# Fitting a nanobody to metallo-β-lactamase domain-containing protein 1

How can a protein grip a surface on which charged and nonpolar groups lie side by side? It must cover the nonpolar patches while compensating each polar group that it takes away from water. Our target, metallo-β-lactamase domain-containing protein 1 from Amniota, poses this problem along an arginine-bearing helix and the neighboring strands and loops. The binder is a 125-residue nanobody. All structures here, and all verdicts on whether binding rises, falls or holds, are computed rather than measured.

Target sequence: MSLPRPPPPPPSRPVHTAPLGLSRIPGAPYAVEVLQEGYSRALPDGSTQADGSVTLLRGPRLTLVDTGGALGAGAAAGAAGSPGGAPGDISHVVCTHGHSDHAGNLNLFPGATLLVGFDLSQGEGLYLPHGLGSGAPYPIDPGHVEVLPTPGHTAAHTSVLVRGTALGTVLVAGDLFEREGDEGAWQALSEDPARQERSRRQALALADVVIPGHGPPFRVLRVGGAPSGAGSSQGQPVGGGDTSHP

Starting nanobody: QVQLQESGGGLVQAGGSLRLSCAASGRTDSIEAMGWFRQAPGKEREFVAAIFFIIRGTKYVDSVKGRFTISRDNSKNTVYLEMNSLKPEDTAVYYCGAIERFRGPANRPEAYDYWGQGTQVTVSS

The two are predicted to dock like this:
């Protein structure tokens, strides 16, 4: 009688990414459409110009993830007039966190179920119990769309997971990721960098595509991807769960 | 210094259901994920499902999607695998694994630092 052998140590391999190059990801029952690509740019006077990504989940429970800043309402306003003809067709609005460049147009959706960080509410100021604070995901559409706690950037930060798209599992991340390749930048914006790093590592292990808060979508490359000869990795260094990528 | 104890295996007819449990004990505060693998006679250990402890996401092998559900009791270090619509092809020894620090894909056995002893699931036709 012998004890099971432990598995060998895994090879030391960084998680590689690549730009997606698409703003729309087909799928059934849900497609994912980036209505506004977020950005962030430093200005010469030391200020920053930024706005958050705005993403529509097109399917049976039409869902908007983040709403942009108040002065840039175009993408959120377009979603308010979404297919189906009625302003109330959006069933859920999720703001990944309460920062002004993500929650700036929440007022356009008074009839939707609203989730702002860990606050769940419906019209007429009705606030509902949920399990996000204790670590339970909130199912928008069970098996297809759910809100996950992804703490660190803020304590009550969330991301939205969409399963079964043509590109696999999509995470609409919010500021869990500022952008692809955000190494050296995301930590200074984080309320809890150690916590966020753990959230980022787990997100990269889970998702096939990430839609970051301030940049275009990117793919997460899995084992078997062809390495290139670049620097510390054979592909694009990952900005997520390992900020010390060479 | 983490011990994993599986339970809930057994014999069930095709179409039936079982619920497996995996209780983690010892120094469990650093666990980042737990998962289930299975091994049929003469085959390699195959990924079944994983649950991530901070972000609470789940991952499944395609052959069990819609039939199996992995979950975690928030107040306990216990992970469950609810298996419905069981098929003879699901017959295997089911192993629970735990990851202390993620360093690779959760569907690879090499990512797991600790393993249980396994529990037999037999699905008869």
């Amino acid at each position: 009688m012998s004890l099971p052998r432990p598995p060998p140590p895994p090879p030391s391999r960084p998680v590689h990414t690549a730009p997606l190059g698409l703003s729309r990801i087909p799928g059934a029952p849900y497609a994912v459409e980036v209505l506004q690509e977020g950005y962030s740019r430093a200005l010469p006077d030391g200020s920053t110009q930024a706005d958050g990504s705005v993403t529509l989940l097109r399917g049976p429970r039409l869902t908007l993830v983040d709403t942009g800043g108040a002065l840039g309402a175009g993408a959120a306003a377009g979603a308010a007039g979404s297919p189906g003809g009625a302003p109330g067709d959006i069933s859920h609005v999720v703001c990944t966190h309460g920062h002004s460049d993500h929650a700036g147009n929440l007022n356009l959706f008074p009839g939707a179920t609203l989730l702002v960080g860990f606050d769940l509410s419906q019209g007429e100021g009705l606030y509902l119990p949920h399990g996000l604070g204790s670590g339970a995901p909130y199912p928008i559409d069970p098996g297809h769309v759910e809100v996950l706690p992804t703490p660190g950037h803020t304590a009550a930060h969330t991301s939205v997971l969409v399963r079964g798209t043509a590109l696999g599992t999509v995470l609409v991340a919010g500021d869990l990721f500022e952008r692809e390749g955000d190494e050296g930048a995301w930590q200074a914006l984080s309320e809890d960098p150690a916590r966020q790093e753990r959230s980022r590592r787990q997100a990269l292990a889970l998702a096939d595509v990430v839609i970051p808060g301030h940049g275009p979508p990117f793919r997460v490359l899995r084992v078997g991807g062809a390495p290139s000869g670049a620097g510390s990795s054979q592909g694009q260094p990952v900005g997520g769960g390992d900020t010390s990528h060479p | 210094q983490v011990q994993l104890q599986e339970s809930g295996g057994g014999l069930v007819q095709a179409g039936g259901s079982l619920r497996l449990s995996c209780a983690a004990s010892g120094r469990t505060d650093s666990i980042e994920a737990m998962g289930w693998f299975r091994q049929a006679p003469g085959k390699e250990r195959e990924f079944v499902a994983a649950i991530f402890f901070i972000i609470r996401g789940t991952k499944y092998v395609d052959s069990v999607k819609g039939r199996f559900t992995i979950s975690r009791d928030n107040s306990k270090n216990t992970v469950y695998l609810e298996m419905n619509s069981l098929k003879p092809e699901d017959t295997a020894v089911y192993y629970c694994g735990a990851i202390e620090r993620f360093r690779g894909p959760a569907n690879r056995p090499e990512a797991y630092d600790y393993w249980g002893q396994g529990t037999q699931v037999t699905v008869s036709s």

Numbering is sequential along each chain rather than by an antibody scheme. The nanobody's binding loops are CDR1, CDR2 and CDR3. Each mutant is built from the best design so far and compared with it, and only improvements are carried forward.

## Ile54→Thr/Thr58→Glu

In CDR2, Ile54 rests against the target's Pro151, Arg198 and Gln202, while Thr58 hydrogen-bonds to the target's Arg163. The binder bearing both mutations is predicted to engage the target far less tightly than the starting design does. No reliable bound structure emerges. Lost nonpolar surface or disturbed hydrogen bonding could be responsible.

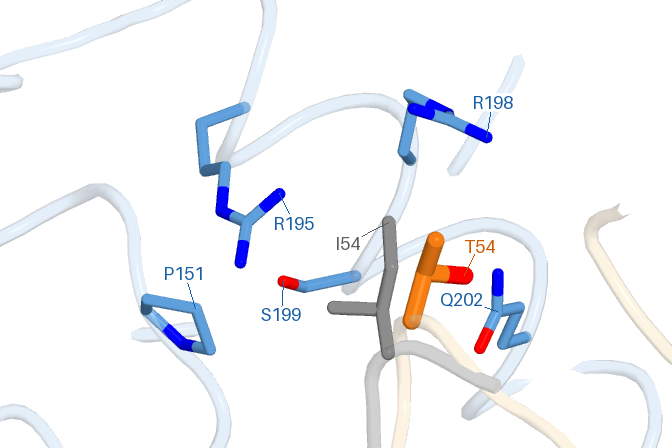
Ile54→Thr, laid onto the earlier pose near the target's Pro151, Arg198 and Gln202, with the old side chain gray, the new one orange and target residues blue. Throughout, dashed lines are the polar contacts of just the one model drawn; only those that persist from model to model count as bonds in the text.

## Ser30→Pro/Phe52→Ser

Ser30 of CDR1 grazes the target's Arg198, and Phe52 of CDR2 covers the target's Gln202, Ala205 and Leu206. If we introduce both mutations, we can expect much looser binding. The complex cannot be modelled with confidence. Serine would leave the helix uncovered, although proline might also distort CDR1.

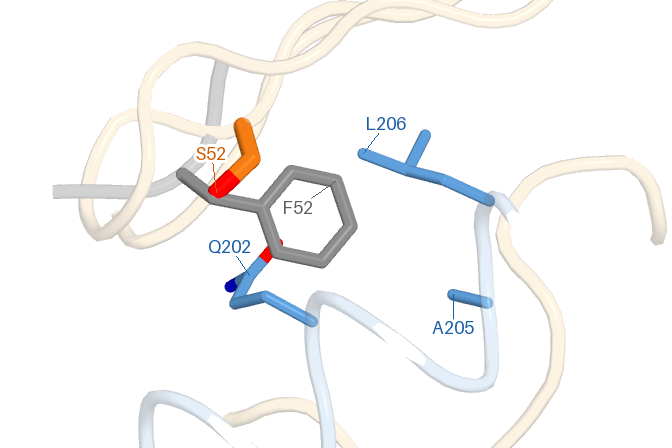
Phe52→Ser beside the target's Gln202, Ala205 and Leu206.

## Asn107→Asp

Asn107 of CDR3 has no steady partner. Predicted affinity following this mutation is roughly maintained, so asparagine stays. Aspartate forms a salt bridge with the target's Arg222, but the binder shifts and its Glu110 leaves the target's Pro10. Gain and loss may cancel.

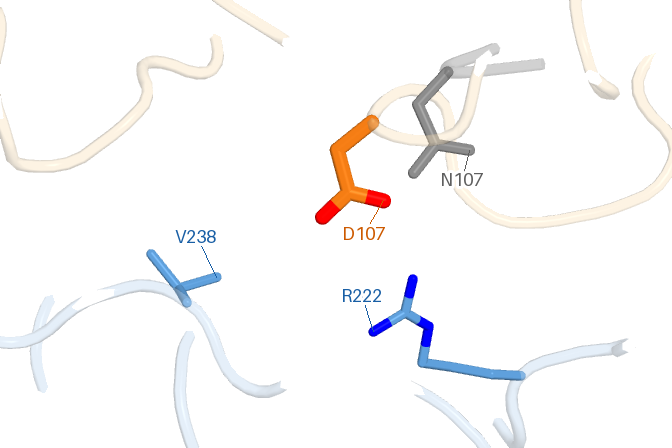
Asn107→Asp with the target's Arg222 and Val238.

## Phe52→Val/Ile54→Val

Phe52 and Ile54 both lie against the target helix, sharing its Gln202. Shortening both to valine is predicted to strongly disfavor complex formation. No dependable pose is found. Since valine is also nonpolar, size or shape probably matters at one or both positions.

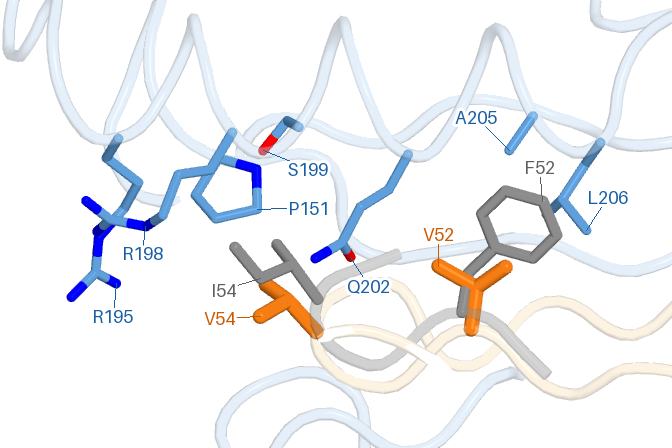
Phe52→Val/Ile54→Val facing the target's Pro151, Arg198, Gln202, Ala205 and Leu206.

## Arg103→Met/Pro105→Arg

In CDR3, Arg103 brushes the target's Pro10 and Arg13, and Pro105 sits on the target's Val223. This mutant is expected to bind far less avidly than the starting design. Its placement is too uncertain to reveal new contacts, and the old ones do little to explain the loss.

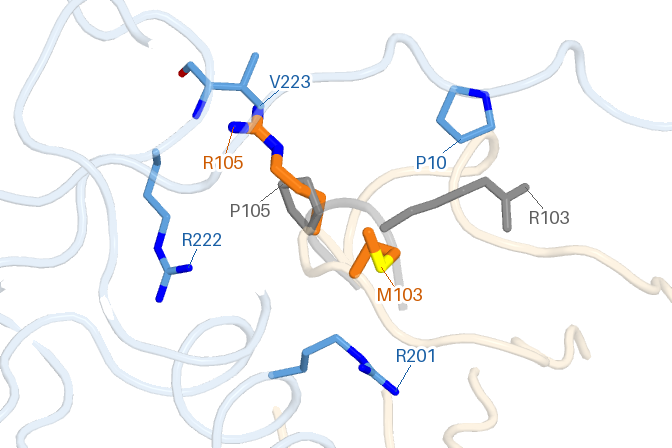
Arg103→Met/Pro105→Arg, laid onto the earlier pose near the target's Pro10, Arg201, Arg222 and Val223.

## Arg56→Ile/Arg103→Asn

Arg56 of CDR2 lies along the target's Gly135, Pro137 and Pro149, hydrogen-bonding to the Gly135 backbone. Arg103 touches the target only lightly. The binder bearing both replacements is predicted to engage the target much less tightly. Again, no convincing complex forms in the model. Branched isoleucine may suit this loop poorly, but both mutants so far that lose Arg103 fare badly, so the cause is unresolved.

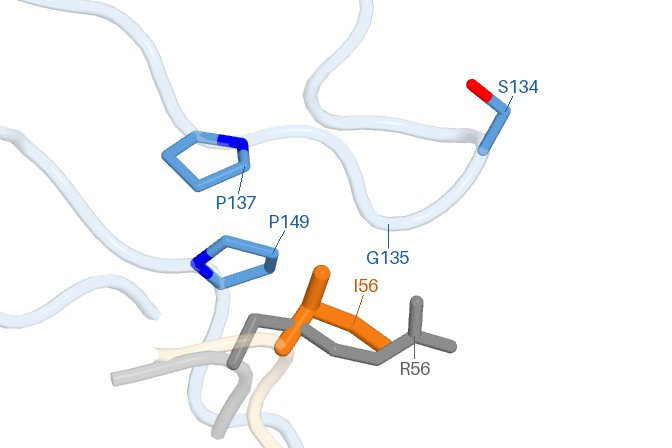
Arg56→Ile near the target's Ser134, Gly135, Pro137 and Pro149.

## Pro105→Arg/Arg108→Glu

Pro105 leans on the target's Val223, which Arg108, also in CDR3, only skims. If we introduce this pair, the prediction is much tighter binding, and the mutant becomes the best design so far.

The binder settles into a shifted pose. Arg105 forms a salt bridge with the target's Asp208 and hydrogen-bonds to the backbone of its Leu204 and Ala207. Glu108 pairs with the target's Arg222, and binder Ala106 gains a backbone hydrogen bond to the target's Ala205. Arginine plausibly suits the end of the helix, where backbone carbonyls are free to accept hydrogen bonds. Yet Arg105 also appears in the unfavorable Arg103→Met mutant, so the credit belongs to the pair.

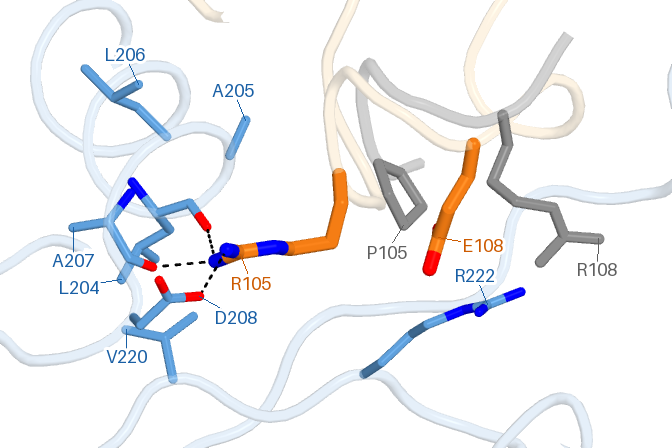
Pro105→Arg/Arg108→Glu with the target's Leu204, Ala205, Ala207, Asp208 and Arg222.

## Ile54→Gly

Ile54 now contacts the target's Pro151, Arg198, Ser199 and Gln202. Predicted affinity following its replacement by glycine decreases relative to the best design so far. The backbone hydrogen bond to the target's Gln202 survives, but the packing disappears, and binder Ser30 and Glu32 lose backbone hydrogen bonds to the helix. This single mutation suggests that the side chain both fills space and steadies its neighbors.

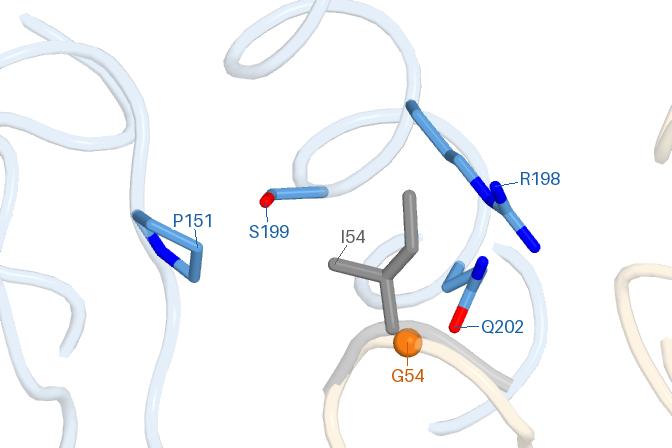
Ile54→Gly beside the target's Pro151, Arg198, Ser199 and Gln202.

## Ile55→Phe/Arg105→Val

Ile55 of CDR2 nestles among the target's Thr150, Ser199 and Gln202, while Arg105 bonds to the helix end and the target's Asp208. Together, the mutations are predicted to disfavor complex formation strongly. No trustworthy pose results. Valine cannot make arginine's polar contacts, and phenylalanine may crowd its site.

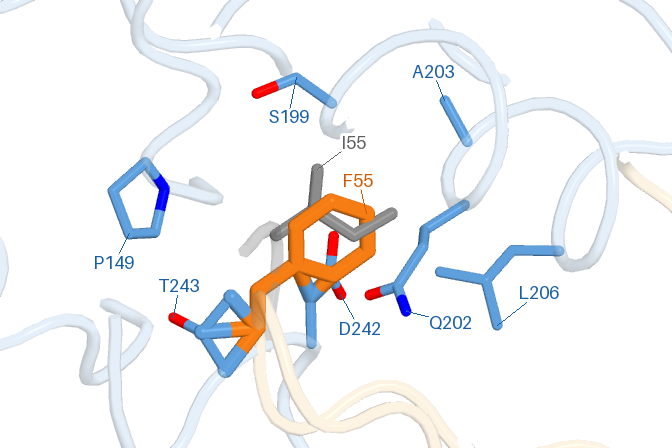
Ile55→Phe near the target's Pro149, Ser199, Gln202, Ala203 and Leu206.

## Glu32→Lys/Glu110→Arg

Glu32 of CDR1 forms salt bridges with the target's Arg198 and Arg201, and Glu110 of CDR3 touches the target's Pro10. By computation, this mutant should bind far less avidly than the best design so far. The bound arrangement is uncertain. Repulsion between lysine and the helix arginines is a likely cause, though the second charge reversal may contribute.

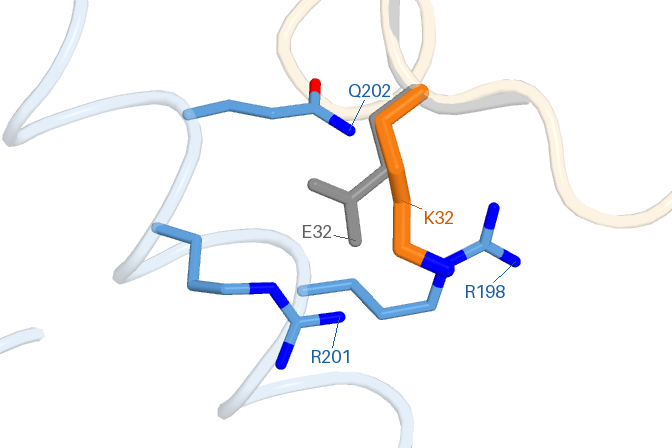
Glu32→Lys, laid onto the earlier pose beside the target's Arg198, Arg201 and Gln202.

## Asp29→Gly/Arg103→Lys

Asp29 of CDR1 just reaches the target's Arg198. Arg103 now rests on the target's Ser12 and shares a backbone hydrogen bond with its Val15. The binder bearing both mutations is predicted to engage the target about as tightly as before, and neither is kept. Both new residues make only glancing contacts. Lysine's positive charge may be an adequate substitute for arginine's.

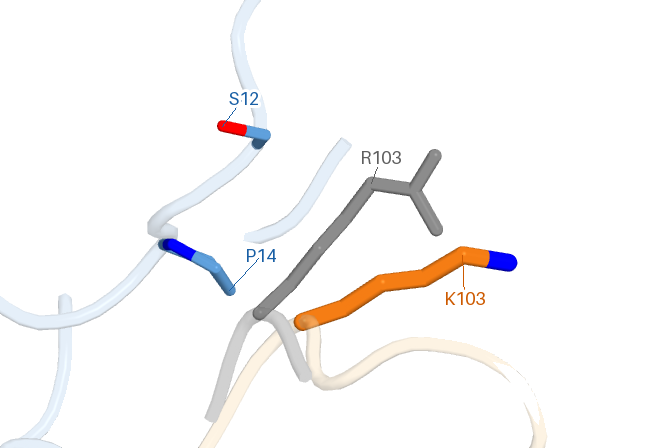
Arg103→Lys near the target's Ser12 and Pro14.

## Ile54→Leu

Ile54 occupies the space between the target's Pro151 and the helix. If we introduce its isomer leucine, we can expect tighter binding, and this mutant becomes the best design so far. Leu54 keeps the backbone hydrogen bond to the target's Gln202 and extends its packing to Arg195. The pose shifts, costing binder Glu32 its salt bridge with the target's Arg201. Leucine branches farther from the backbone, which may fit it better to the nonpolar stems of the target's Arg195 and Arg198.

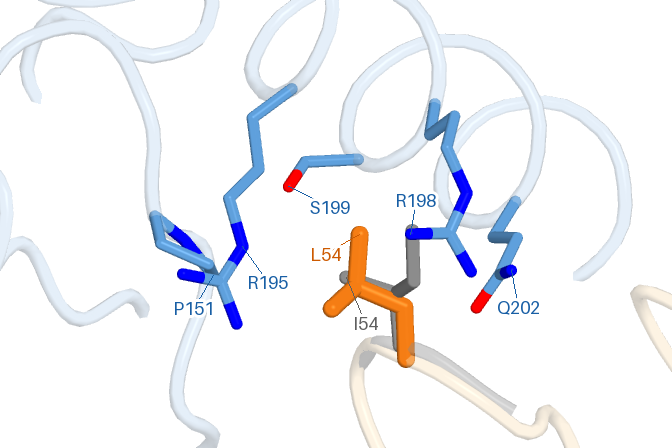
Ile54→Leu among the target's Pro151, Arg195, Arg198, Ser199 and Gln202.

## Ala33→Gly/Arg56→Gly

Ala33 of CDR1 has no steady contact, and Arg56 lies against the target's Gly135 and Pro137. Predicted affinity following these mutations increases, so both are carried forward. Gly33 still has no partner, and Gly56 scarcely meets the target. However, binder Glu32 regains its salt bridge with the target's Arg201, and binder Arg101 forms one with the target's Glu197. The glycines may let the loops settle more comfortably, though their contributions cannot be separated.

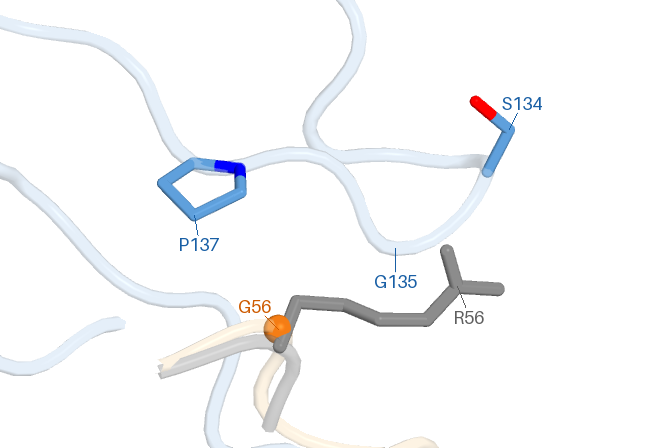
Arg56→Gly near the target's Ser134, Gly135 and Pro137.

## Gly57→Ala/Asn107→Asp

Gly57 of CDR2 skims the target's Pro137, Leu148 and Leu206, while Asn107 still lacks a partner. The pair is predicted to leave complex formation essentially unaffected and is not retained. Ala57 meets the target's Leu148, and Asp107 pairs with its Arg222. Meanwhile, binder Thr58 and Lys59 lose hydrogen bonds to the target's Arg163 and Leu206, respectively, which may offset the gains.

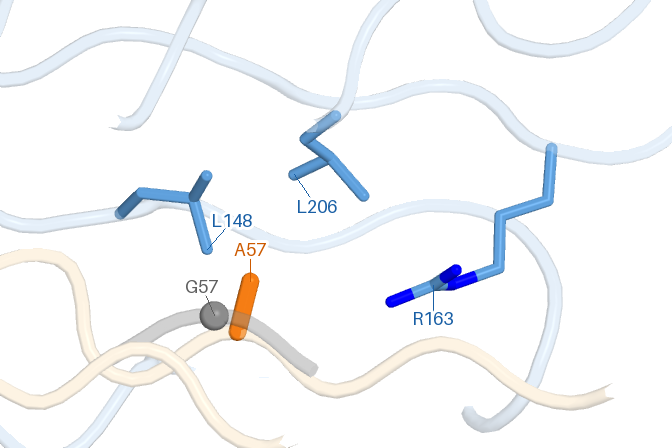
Gly57→Ala with the target's Leu148, Arg163 and Leu206.

## Leu54→Ile/Glu108→Arg

Leu54 spans the target's Pro151, Arg195, Arg198 and Ser199, and Glu108 pairs with the target's Arg222. With both starting residues restored, the mutant is expected to bind far less avidly than the best design so far. Ile54 no longer packs against Arg195 or Ser199, and Arg108 brings a positive charge close to Arg222. Poorer fit and repulsion probably both contribute.

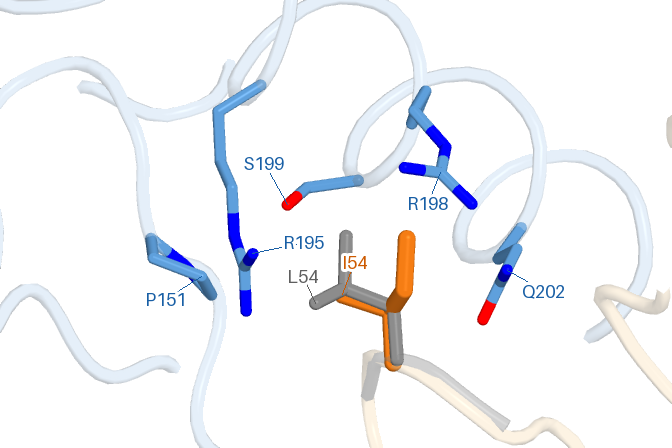
Leu54→Ile beside the target's Pro151, Arg195, Arg198, Ser199 and Gln202.

## Gly57→Ala

Gly57 makes only light contact near the target's Leu148. The binder bearing alanine here is predicted to engage the target about as tightly as the best design so far, and glycine stays. The methyl group reaches Leu148, but binder Thr58 and Lys59 again lose hydrogen bonds. Alanine alone therefore seems to trade one interaction for others.

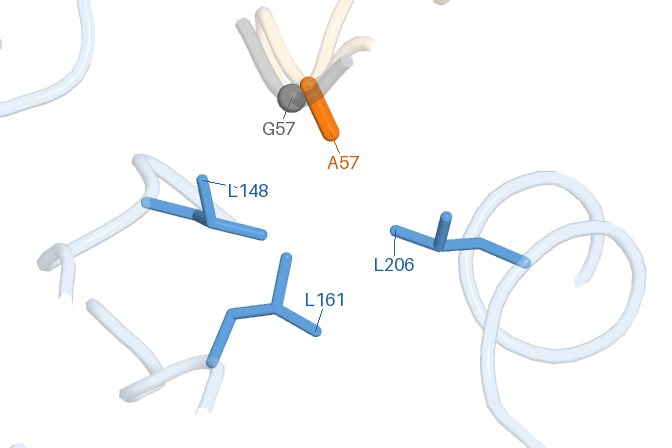
Gly57→Ala with the target's Leu148, Leu161 and Leu206.

## Phe52→Ser/Arg105→Tyr

Phe52 covers the target's Gln202, Ala205 and Leu206, and Arg105 ties CDR3 to the helix end and the target's Asp208. If we introduce both mutations, the prediction is much looser binding. Ser52 hydrogen-bonds to Gln202 but leaves Ala205 and Leu206 behind. Tyr105 turns to the target's Val220, Leu221 and Arg222, forming hydrogen bonds to the backbone there. These new bonds apparently cannot repay the lost packing and salt bridge.

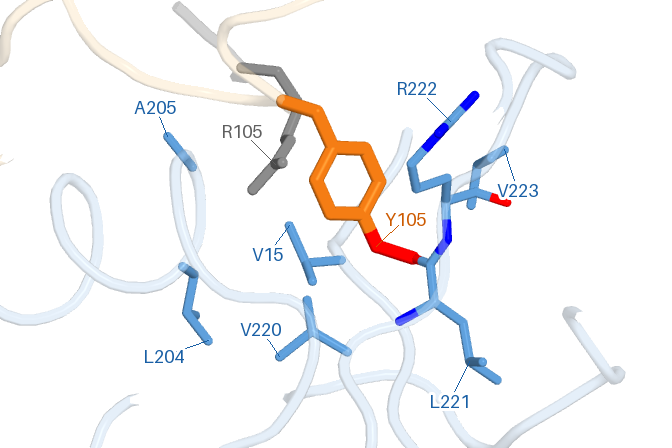
Arg105→Tyr near the target's Leu204, Ala205, Val220, Leu221 and Arg222.

## The resulting design

The overall best carries Ala33→Gly/Ile54→Leu/Arg56→Gly/Pro105→Arg/Arg108→Glu. Its interface is modelled with confidence, and it is predicted to bind far more tightly than the starting nanobody.

Final nanobody: QVQLQESGGGLVQAGGSLRLSCAASGRTDSIEGMGWFRQAPGKEREFVAAIFFLIGGTKYVDSVKGRFTISRDNSKNTVYLEMNSLKPEDTAVYYCGAIERFRGRANEPEAYDYWGQGTQVTVSS

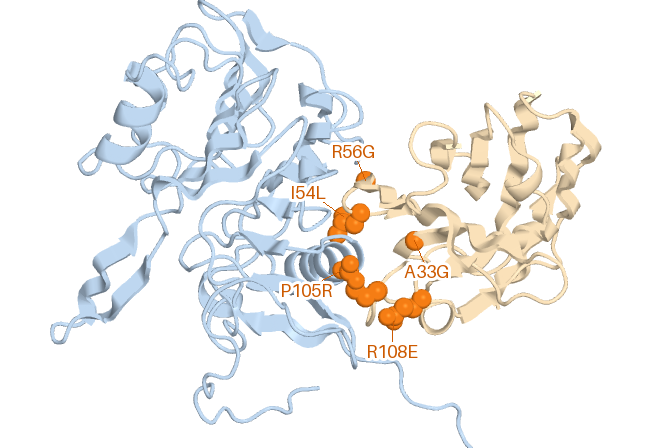
The whole final complex, with the target pale blue, the binder pale orange and the side chains that differ from the start as orange spheres.

## What this target wants

The predictions favor nonpolar cover for the target helix, supplied by binder Phe52, Leu54, Ile55 and Phe102. The evidence is cleanest at position 54, where leucine outperforms isoleucine and glycine does worse than isoleucine. Support for Phe52 and Ile55 comes from double mutants, and Phe102 is untested.

Around this core, the models favor complementary charges: binder Glu32 with target Arg201, binder Arg101 with target Glu197, and binder Glu108 with target Arg222. Binder position 105 suits arginine, which reaches both the target's Asp208 and the backbone at the helix end. Binder Thr58 and Lys59 add hydrogen bonds, and glycines at 33 and 56 are favored as a pair.

The predictions argue against shrinking the nonpolar core, placing positive residues at binder positions 32 or 108, and giving up Arg105 or the positive charge at 103, although most of these warnings rest on paired mutations. Extra contacts from binder Ala57 or Asp107 bring no predicted gain, perhaps because each costs contacts elsewhere.